Mutating a helical minibinder against a rapeseed protein

A tryptophan, the only one in the target sequence, sat on a helix amid a mixture of hydrophobic and charged side chains. The target was the BnaA07g00760D protein of Brassica napus, and the binder was a 67-residue minibinder with three helices. No binding was measured; every structure and outcome here came from a computational prediction.

Target sequence: MKNQDQLEEAQGLLKAMVSFGQSKEARLSSNILCASNGFVLDCLQKIKEENAQLEEPLTAEQELTKSYEASIRQLQKYLSSSKSEVSKVESNMAALNEGKLSSLQVECTSLDQELQDMEVRARRGQTKSPDEPNQVTHVCIFRFTWQGEVDRARQAQRDAEKKLASMEA

Starting binder: SDDPESGIKMARKALTLFRAQFDGASKDEIRELADDYLDAAEEVDEIRGTTESTTLAREIVDEILNQ

A model of the two together, with the target as the first chain:
Amino acid sequence: MKNQDQLEEAQGLLKAMVSFGQSKEARLSSNILCASNGFVLDCLQKIKEENAQLEEPLTAEQELTKSYEASIRQLQKYLSSSKSEVSKVESNMAALNEGKLSSLQVECTSLDQELQDMEVRARRGQTKSPDEPNQVTHVCIFRFTWQGEVDRARQAQRDAEKKLASMEA
Amino acid sequence: SDDPESGIKMARKALTLFRAQFDGASKDEIRELADDYLDAAEEVDEIRGTTESTTLAREIVDEILNQ
């Protein structure tokens, strides 16, 4: 009977010592895990701080990029408007070259001949007042000025043809 | 740039005036045609920023109307 009680007491002491050792191991493992968690938390905090330091420059670059994109869109609108204006000029040039300048030259030729006929008529004294010297004079003066108008029309045609040729090339 | 159409219009008005003068049109018709010629000359000068066509047109009209 007494040996049974001593064995139970010894088993209780061993159980308590084992439990104390297991508790000490659990405390050491918890301390190592806490230190590892502390290191990880410090690393995460440093990464979080570094990310926060980068957010401001990134936001500034994003806003600058948005500003450039807005400027590009405005320039694209201006370019489209300018292309429309150039197309209007080209249409006017093409119309002049396809008929209007040719028609204008026919008109210049017709008018030149009519003014020449009036000059001849005036020189032959077909006026009702043949002793009036200025009837011939003012027809001749105007016909001389008319040559300047013919030259302007020819130059306008050459300029239109040159512009059309440059557009087709 | 130059506008050859305005110069041609002026020339047509001048020719019409000269033809009417030589055909012995009425003085009222000649005044109307002279006014048309002057208006066309002013248009040419307005487009070109000059005074040459209006100056000549006034000289010619004055000679025609003072006969």

Each mutant was made from the best design so far, called the reference, and compared with it. Mutations were always in the binder, and the residues named as contact partners were always the target's.

The first mutant changed glutamate 5 to arginine and lysine 13 to arginine, both on helix 1. The starting design could not be docked with confidence, so neither old residue had known partners. The takeaway was a large improvement in predicted binding, and this mutant became the reference. The binder's Arg5 lay near the like-charged Lys100, and its Arg13 made no consistent contact. These contacts did not explain the gain.

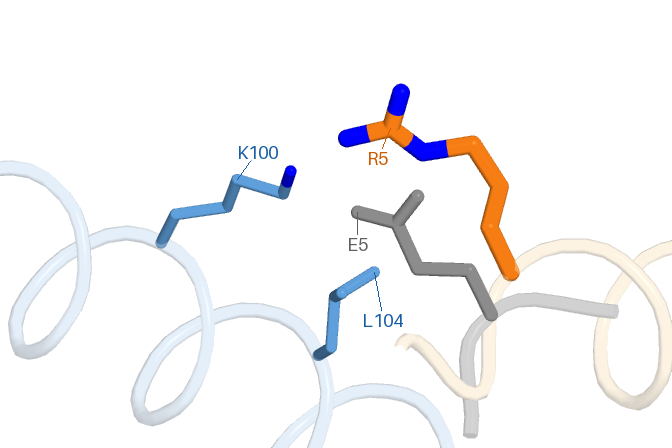
Glutamate 5 to arginine, with the old side chain in gray, the new one in orange, and the target's Lys100 and Leu104 in blue. The close-ups each come from a single predicted structure, whose polar contacts are dashed; only those that persist from model to model count as bonds in the text.

The next mutant changed phenylalanine 22 to glutamate on helix 1 and glutamate 52 to proline on helix 3. The phenylalanine had rested against Met118, Arg121, Ala122 and Gln135, while position 52 had no regular partner. As I read it, the pair was a predicted gain for binding, and both mutations were carried forward. The binder's Glu22 formed a salt bridge with Arg121, replacing one from its Asp23, and its Arg5 now leaned on Leu104. An acid plausibly suited Arg121 better than a ring did, although the proline, still out of contact, might also have helped.

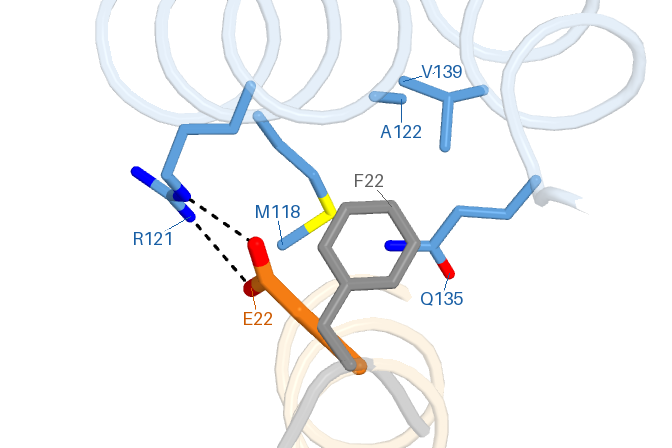
Phenylalanine 22 to glutamate, with the target's Met118, Arg121, Ala122 and Gln135.

Glutamate 22 to histidine was then paired with glutamate 63 to aspartate. The former glutamate had bridged to Arg121, and the latter, on helix 3, had grazed His138. With these introduced, the computed verdict was impaired binding, and the reference stood. The histidine lay against Met118 and Arg121 and hydrogen-bonded to Gln135, while the aspartate met His138. The binder's Asp23 regained its bridge to Arg121, but its Gln21 lost a hydrogen bond to His138 and its Ile8 left Trp146. The new contacts apparently did not repay these losses.

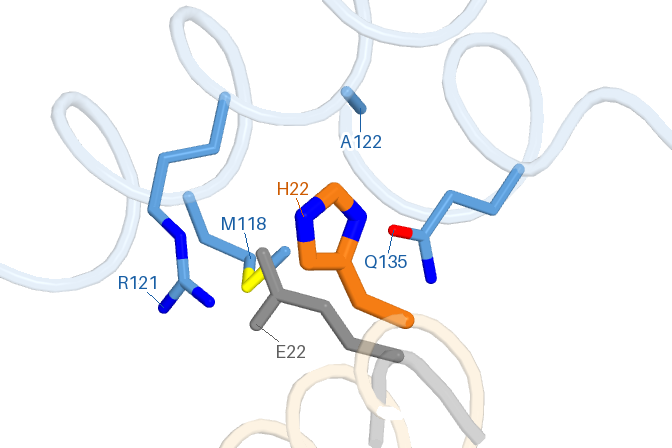
Glutamate 22 to histidine, with the target's Met118, Arg121, Ala122 and Gln135.

Another mutant changed isoleucine 8 to tryptophan and isoleucine 60 to aspartate. The first, on helix 1, had nestled among Leu104, Glu107, Cys108, Leu111 and Trp146; the second, on helix 3, had covered His138 and Phe142. There was reason to expect much weaker binding, and neither was kept. The binder docked differently, with its tryptophan against Ala122, Glu132, Pro133 and Val136 and its aspartate without a partner. Excess bulk or a charge on a hydrophobic surface could each have upset the original fit.

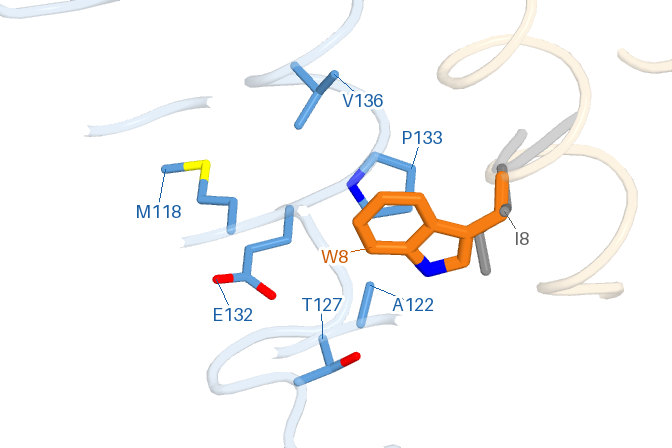
Isoleucine 8 to tryptophan, with the reference laid onto the mutant's pose near the target's Ala122, Glu132, Pro133 and Val136.

Arginine 12 to leucine came with leucine 15 to valine, both on helix 1. The arginine had lain along Leu111 and bridged to Glu107, and the leucine had touched Glu114 and Leu115. The predicted result was a sharp deterioration in binding, so the reference remained. No reliable complex emerged. Leucine could not form the salt bridge, and valine, shorter and less comfortable in a helix, probably filled position 15 poorly.

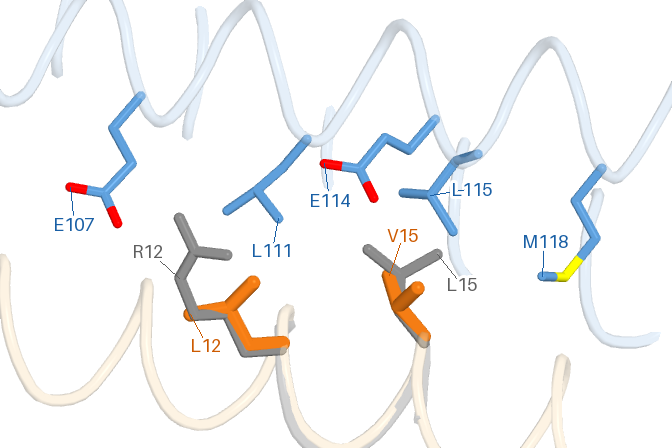
Arginine 12 to leucine and leucine 15 to valine, laid onto the reference pose by the target's Glu107, Leu111, Glu114 and Leu115.

At the start of helix 1, proline 4 to isoleucine was combined with arginine 5 to glutamate. Both old residues had touched Leu104, and the arginine had sat near Lys100. To my eye this was a gain for modelled binding, and the mutant became the reference. The isoleucine reached both Leu104 and Ala153, and the restored glutamate bridged to Lys100 while still touching Leu104, although the binder's Leu56 left Ile141 and Phe142. Wider hydrophobic contact and complementary charge were both plausible causes. The reversal also suggested that the first mutant's gain had owed something to the binder's Arg13.

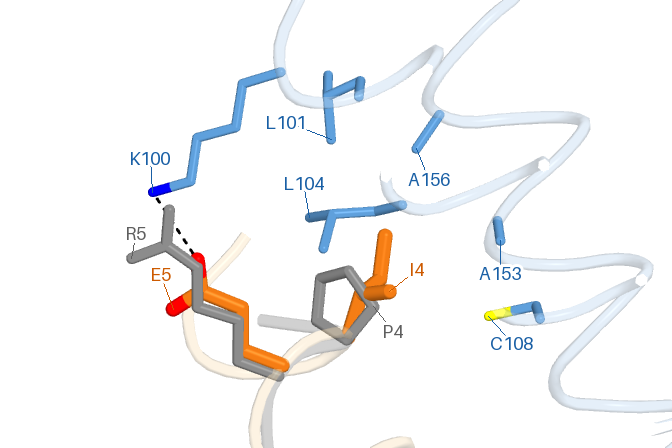
Proline 4 to isoleucine and arginine 5 to glutamate, with the target's Lys100, Leu104 and Ala153.

Next came glutamate 5 to methionine and glutamine 21 to asparagine, on helix 1. The glutamate had engaged Lys100 and Leu104, and the glutamine had hydrogen-bonded to His138. Once both were in place, the predicted verdict was severe impairment, and they were dropped. Methionine kept Leu104 but lost the salt bridge, asparagine bonded to Gln135 instead, and the binder's Arg19 came near the like-charged Arg121. Either lost polar contact might have mattered.

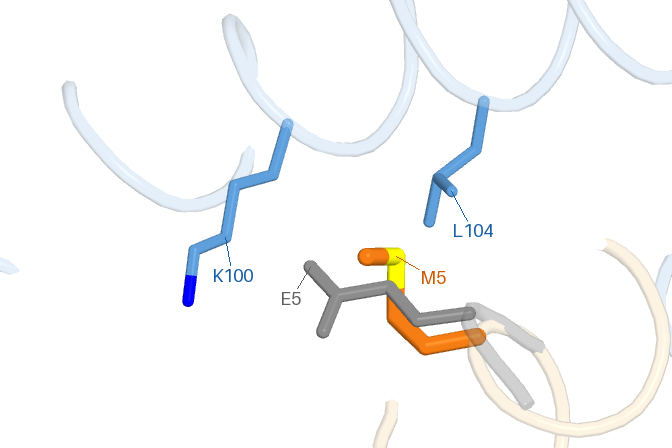
Glutamate 5 to methionine, with the target's Lys100 and Leu104.

Glutamine 21 to asparagine was also tried with glutamate 22 to lysine. The old residues had held His138 and Arg121, respectively. Binding could be expected to weaken greatly, and the reference was retained. The mutant had no dependable docking arrangement. Lysine would have faced Arg121 with a like charge, and asparagine was probably too short to reach His138.

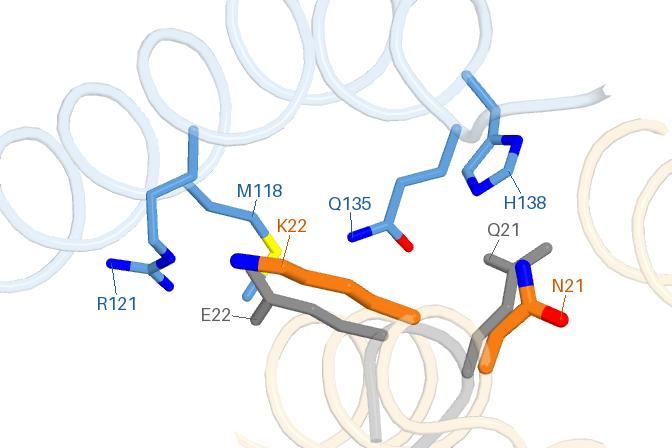
Glutamine 21 to asparagine and glutamate 22 to lysine, laid onto the reference pose by the target's Arg121, Gln135 and His138.

Leucine 15 to arginine was joined by glutamate 63 to leucine. The old leucine had fitted against Glu114, Leu115 and Met118, whereas the glutamate had only brushed Thr137 and His138. The takeaway was that predicted binding fell steeply, and the pair was discarded. The binder could not be placed confidently. Despite the nearby Glu114, a long charged side chain may have suited this largely hydrophobic spot badly, though position 63 could have contributed.

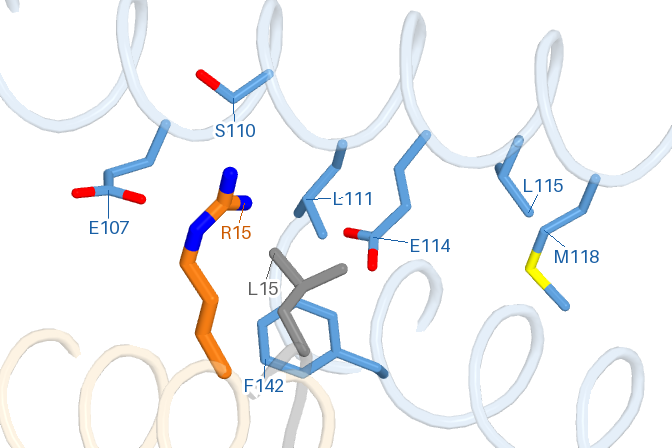
Leucine 15 to arginine, with the target's Leu111, Glu114, Leu115 and Met118.

Alanine 11 to methionine and arginine 12 to alanine altered neighbors on helix 1. The old alanine had sat against Phe142 and Trp146, and the arginine against Glu107 and Leu111. I read the prediction as a heavy loss for binding, and the reference stayed. No trustworthy pose was found. Methionine probably crowded the aromatic rings, while alanine at position 12 gave up both packing and the salt bridge.

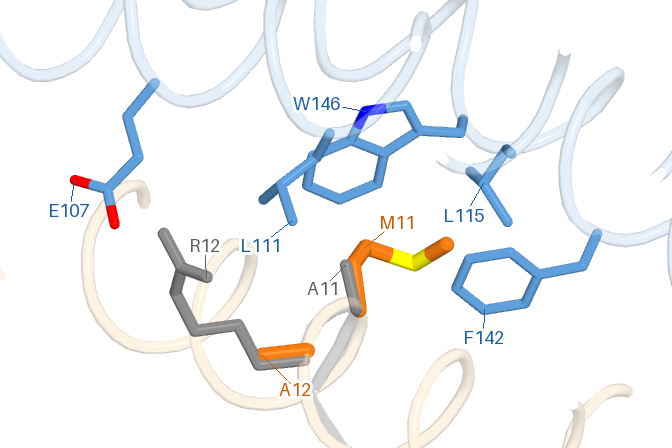
Alanine 11 to methionine and arginine 12 to alanine, laid onto the reference pose by the target's Glu107, Leu111, Phe142 and Trp146.

Isoleucine 4 to leucine accompanied arginine 12 to lysine. The isoleucine had touched Leu104 and Ala153, and the arginine had bridged to Glu107 beside Leu111. With these substitutions, the computed verdict was much poorer binding, and neither was adopted. Yet leucine kept both partners and added Cys108 and Val150, and lysine kept the bridge and the packing. The contacts offered no explanation, a reminder that conservative mutations were not automatically safe.

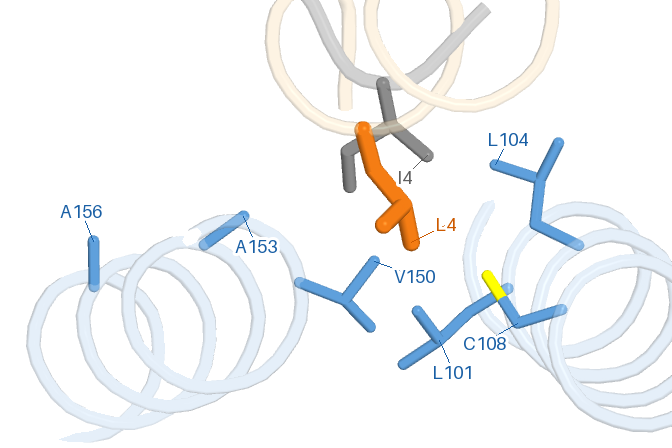
Isoleucine 4 to leucine, with the target's Leu104, Cys108, Val150 and Ala153.

Aspartate 3 to glutamate was tested with glutamate 5 to lysine. The aspartate, on helix 1, had skimmed Arg152, and the old glutamate had engaged Lys100 and Leu104. There were grounds to expect far weaker binding, so the reference held. The binder's position became uncertain. Lysine would have replaced attraction to Lys100 with repulsion, but arginine had been tolerated here earlier, so charge alone was an incomplete explanation.

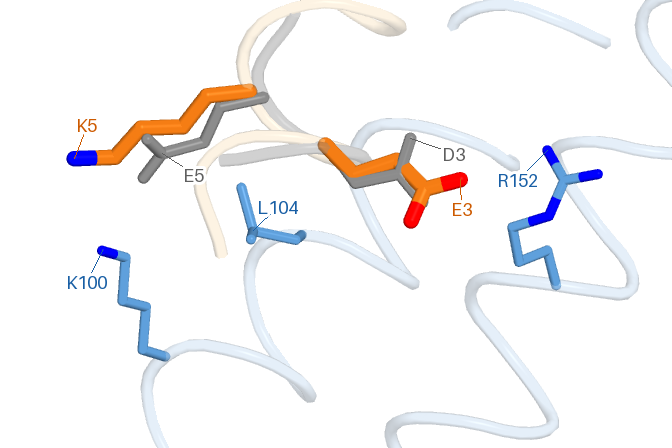
Aspartate 3 to glutamate and glutamate 5 to lysine, laid onto the reference pose by the target's Lys100, Leu104 and Arg152.

Isoleucine 8 to glutamate was paired with arginine 48 to asparagine. The isoleucine had lain among Leu104, Glu107, Cys108 and Leu111; the arginine, on helix 2, had bridged to Glu149 while lying near Arg152. The upshot was a large decline in predicted binding, and the mutant was set aside. It gave no convincing complex. An acid among leucines and beside Glu107 was likely costly, as the loss of the Glu149 bridge may have been.

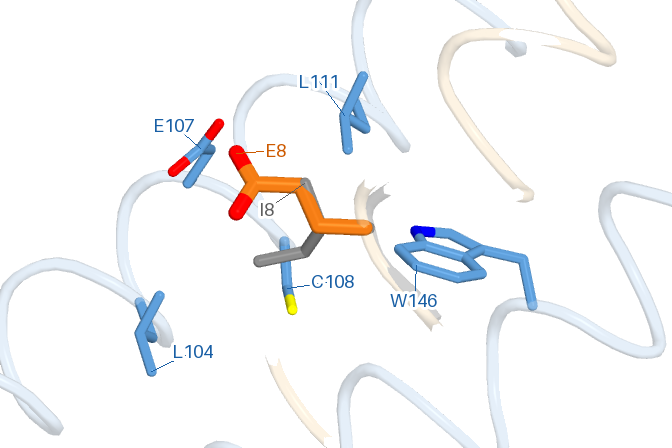
Isoleucine 8 to glutamate, laid onto the reference pose by the target's Leu104, Glu107, Cys108 and Leu111.

Alanine 11 to valine came with phenylalanine 18 to asparagine. The alanine had faced Phe142 and Trp146, and the phenylalanine, also on helix 1, had spanned Leu115, Met118, His138, Val139 and Phe142. As I saw it, this was a major loss for modelled binding, and the reference was unchanged. Valine touched Leu111, Trp146 and Glu149, asparagine retained only Met118 and Phe142, and the binder's Glu5 and Ile8 left Leu104. Added bulk at one position and a missing ring at the other seemed to have shifted the helix.

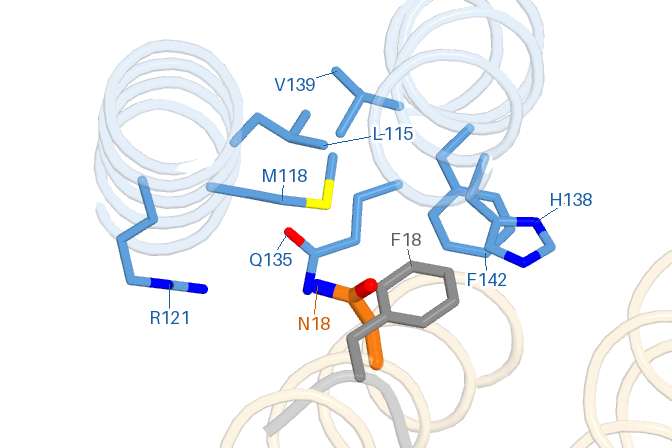
Phenylalanine 18 to asparagine, with the target's Leu115, Met118, His138, Val139 and Phe142.

Glutamine 21 to asparagine appeared again, with tyrosine 37 to leucine. The glutamine had bonded to His138, and the tyrosine had reached from helix 2 to Phe142. When these were introduced, the predicted verdict was strong impairment, and both were left behind. Asparagine again turned to Gln135, and leucine had no steady partner. The binder's Glu22 ceded its Arg121 bridge to its Asp23, and its Ile64 left His138. A weaker hold around His138 and Phe142 was the likely cost.

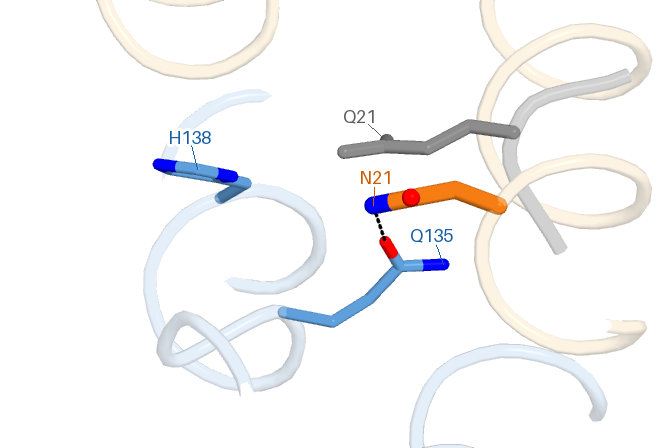
Glutamine 21 to asparagine, with the target's Gln135 and His138.

Alanine 11 to proline was combined with glutamate 22 to aspartate. The alanine had rested on Phe142 and Trp146, and the glutamate had paired with Arg121. The calculations gave reason to expect much weaker binding, and the reference stood. Proline kept both rings and added Leu111, and aspartate kept the salt bridge, but the binder's Ile4 lost Ala153 and its Phe18 lost Met118. Proline lacks a backbone amide hydrogen and may have distorted the helix.

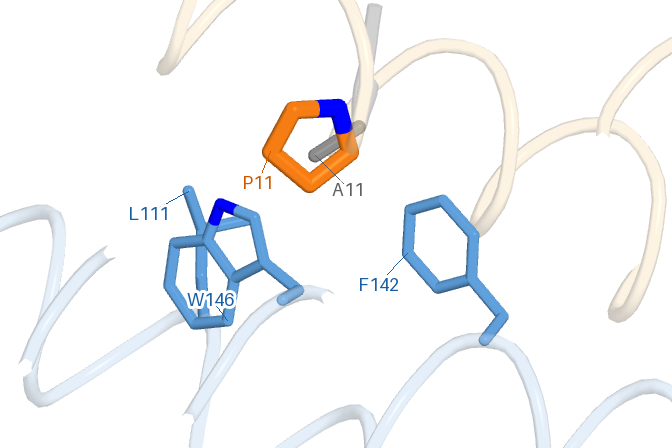
Alanine 11 to proline, with the target's Leu111, Phe142 and Trp146.

Serine 1 to tryptophan accompanied glutamine 21 to alanine. The serine, in the terminal loop, had lightly touched Lys100, Leu101 and Leu104, and the glutamine had bonded to His138. The takeaway was a steep drop in computed binding, and neither mutation was kept. Tryptophan spread over Asn97, Lys100, Leu101 and Leu104, while alanine merely grazed Gln135. Extra packing at a flexible end perhaps could not replace the hydrogen bond.

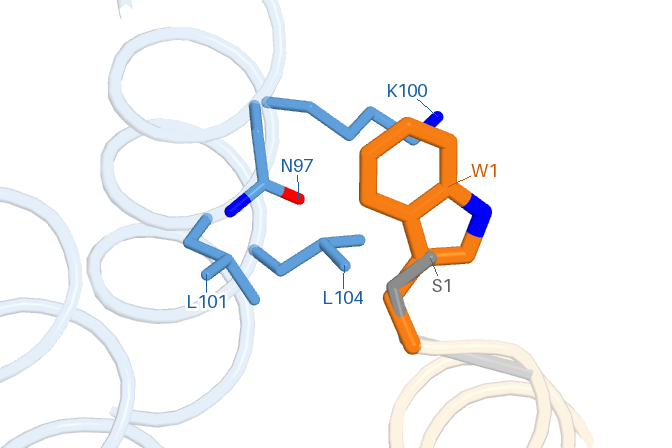
Serine 1 to tryptophan, with the target's Asn97, Lys100, Leu101 and Leu104.

Phenylalanine 18 to asparagine was also paired with glutamate 22 to phenylalanine. The old ring had covered the patch of Leu115, Met118, His138, Val139 and Phe142, and the glutamate had bridged to Arg121. In my reading, this was a large predicted loss for binding, and the reference was kept. No pose could be assigned with confidence. A ring one helical turn away apparently could not stand in for the original, and it also removed the salt bridge.

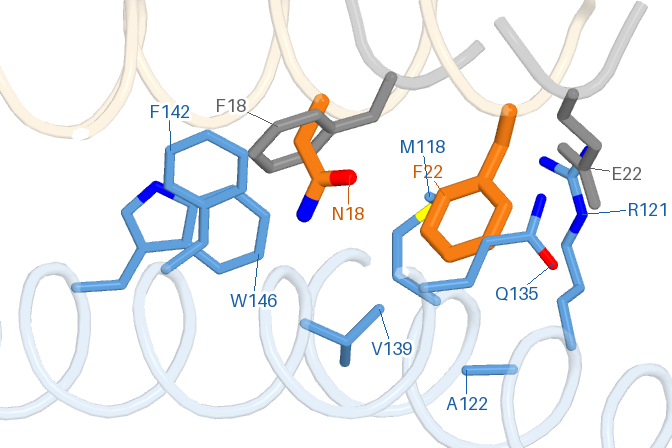
Phenylalanine 18 to asparagine and glutamate 22 to phenylalanine, with the target's Met118, Arg121, Val139 and Phe142.

The best design overall was therefore the sixth mutant, which had a confidently modelled interface and was predicted to bind far better than the start. It carried proline 4 to isoleucine, lysine 13 to arginine, phenylalanine 22 to glutamate and glutamate 52 to proline; position 5 had returned to glutamate.

Final binder: SDDIESGIKMARRALTLFRAQEDGASKDEIRELADDYLDAAEEVDEIRGTTPSTTLAREIVDEILNQ

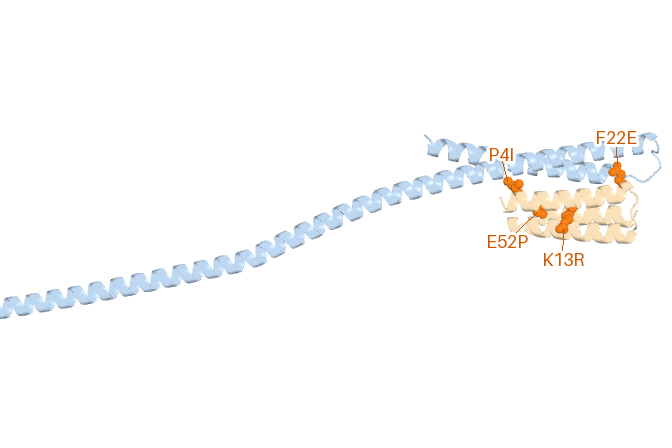
The final complex, with the target in pale blue, the binder in pale orange, and side chains that differ from the start as orange spheres.

The predictions favored a hydrophobic stripe along the binder's helix 1: isoleucine at 4 against the target's Leu104 and Ala153, isoleucine at 8 between Leu104 and Leu111, a small alanine at 11 against Phe142 and Trp146, leucine at 15 on Leu115 and Met118, and phenylalanine at 18 reaching across to Val139 and Phe142. The binder's Tyr37, Ile60 and Ile64 added packing around the target's Phe142 and His138.

Around that stripe, they favored matched polar partners: the binder's Glu5 for the target's Lys100, Arg12 for Glu107, Arg19 for Glu114, Gln21 for His138, Glu22 for Arg121 and Arg48 for Glu149. They disfavored mutants that put charge into the stripe, enlarged positions 8 or 11, placed proline in the middle of helix 1, removed the ring at 18, or shortened the side chains at 12 and 21. Because every mutant carried two mutations, these preferences for individual positions remained inferences.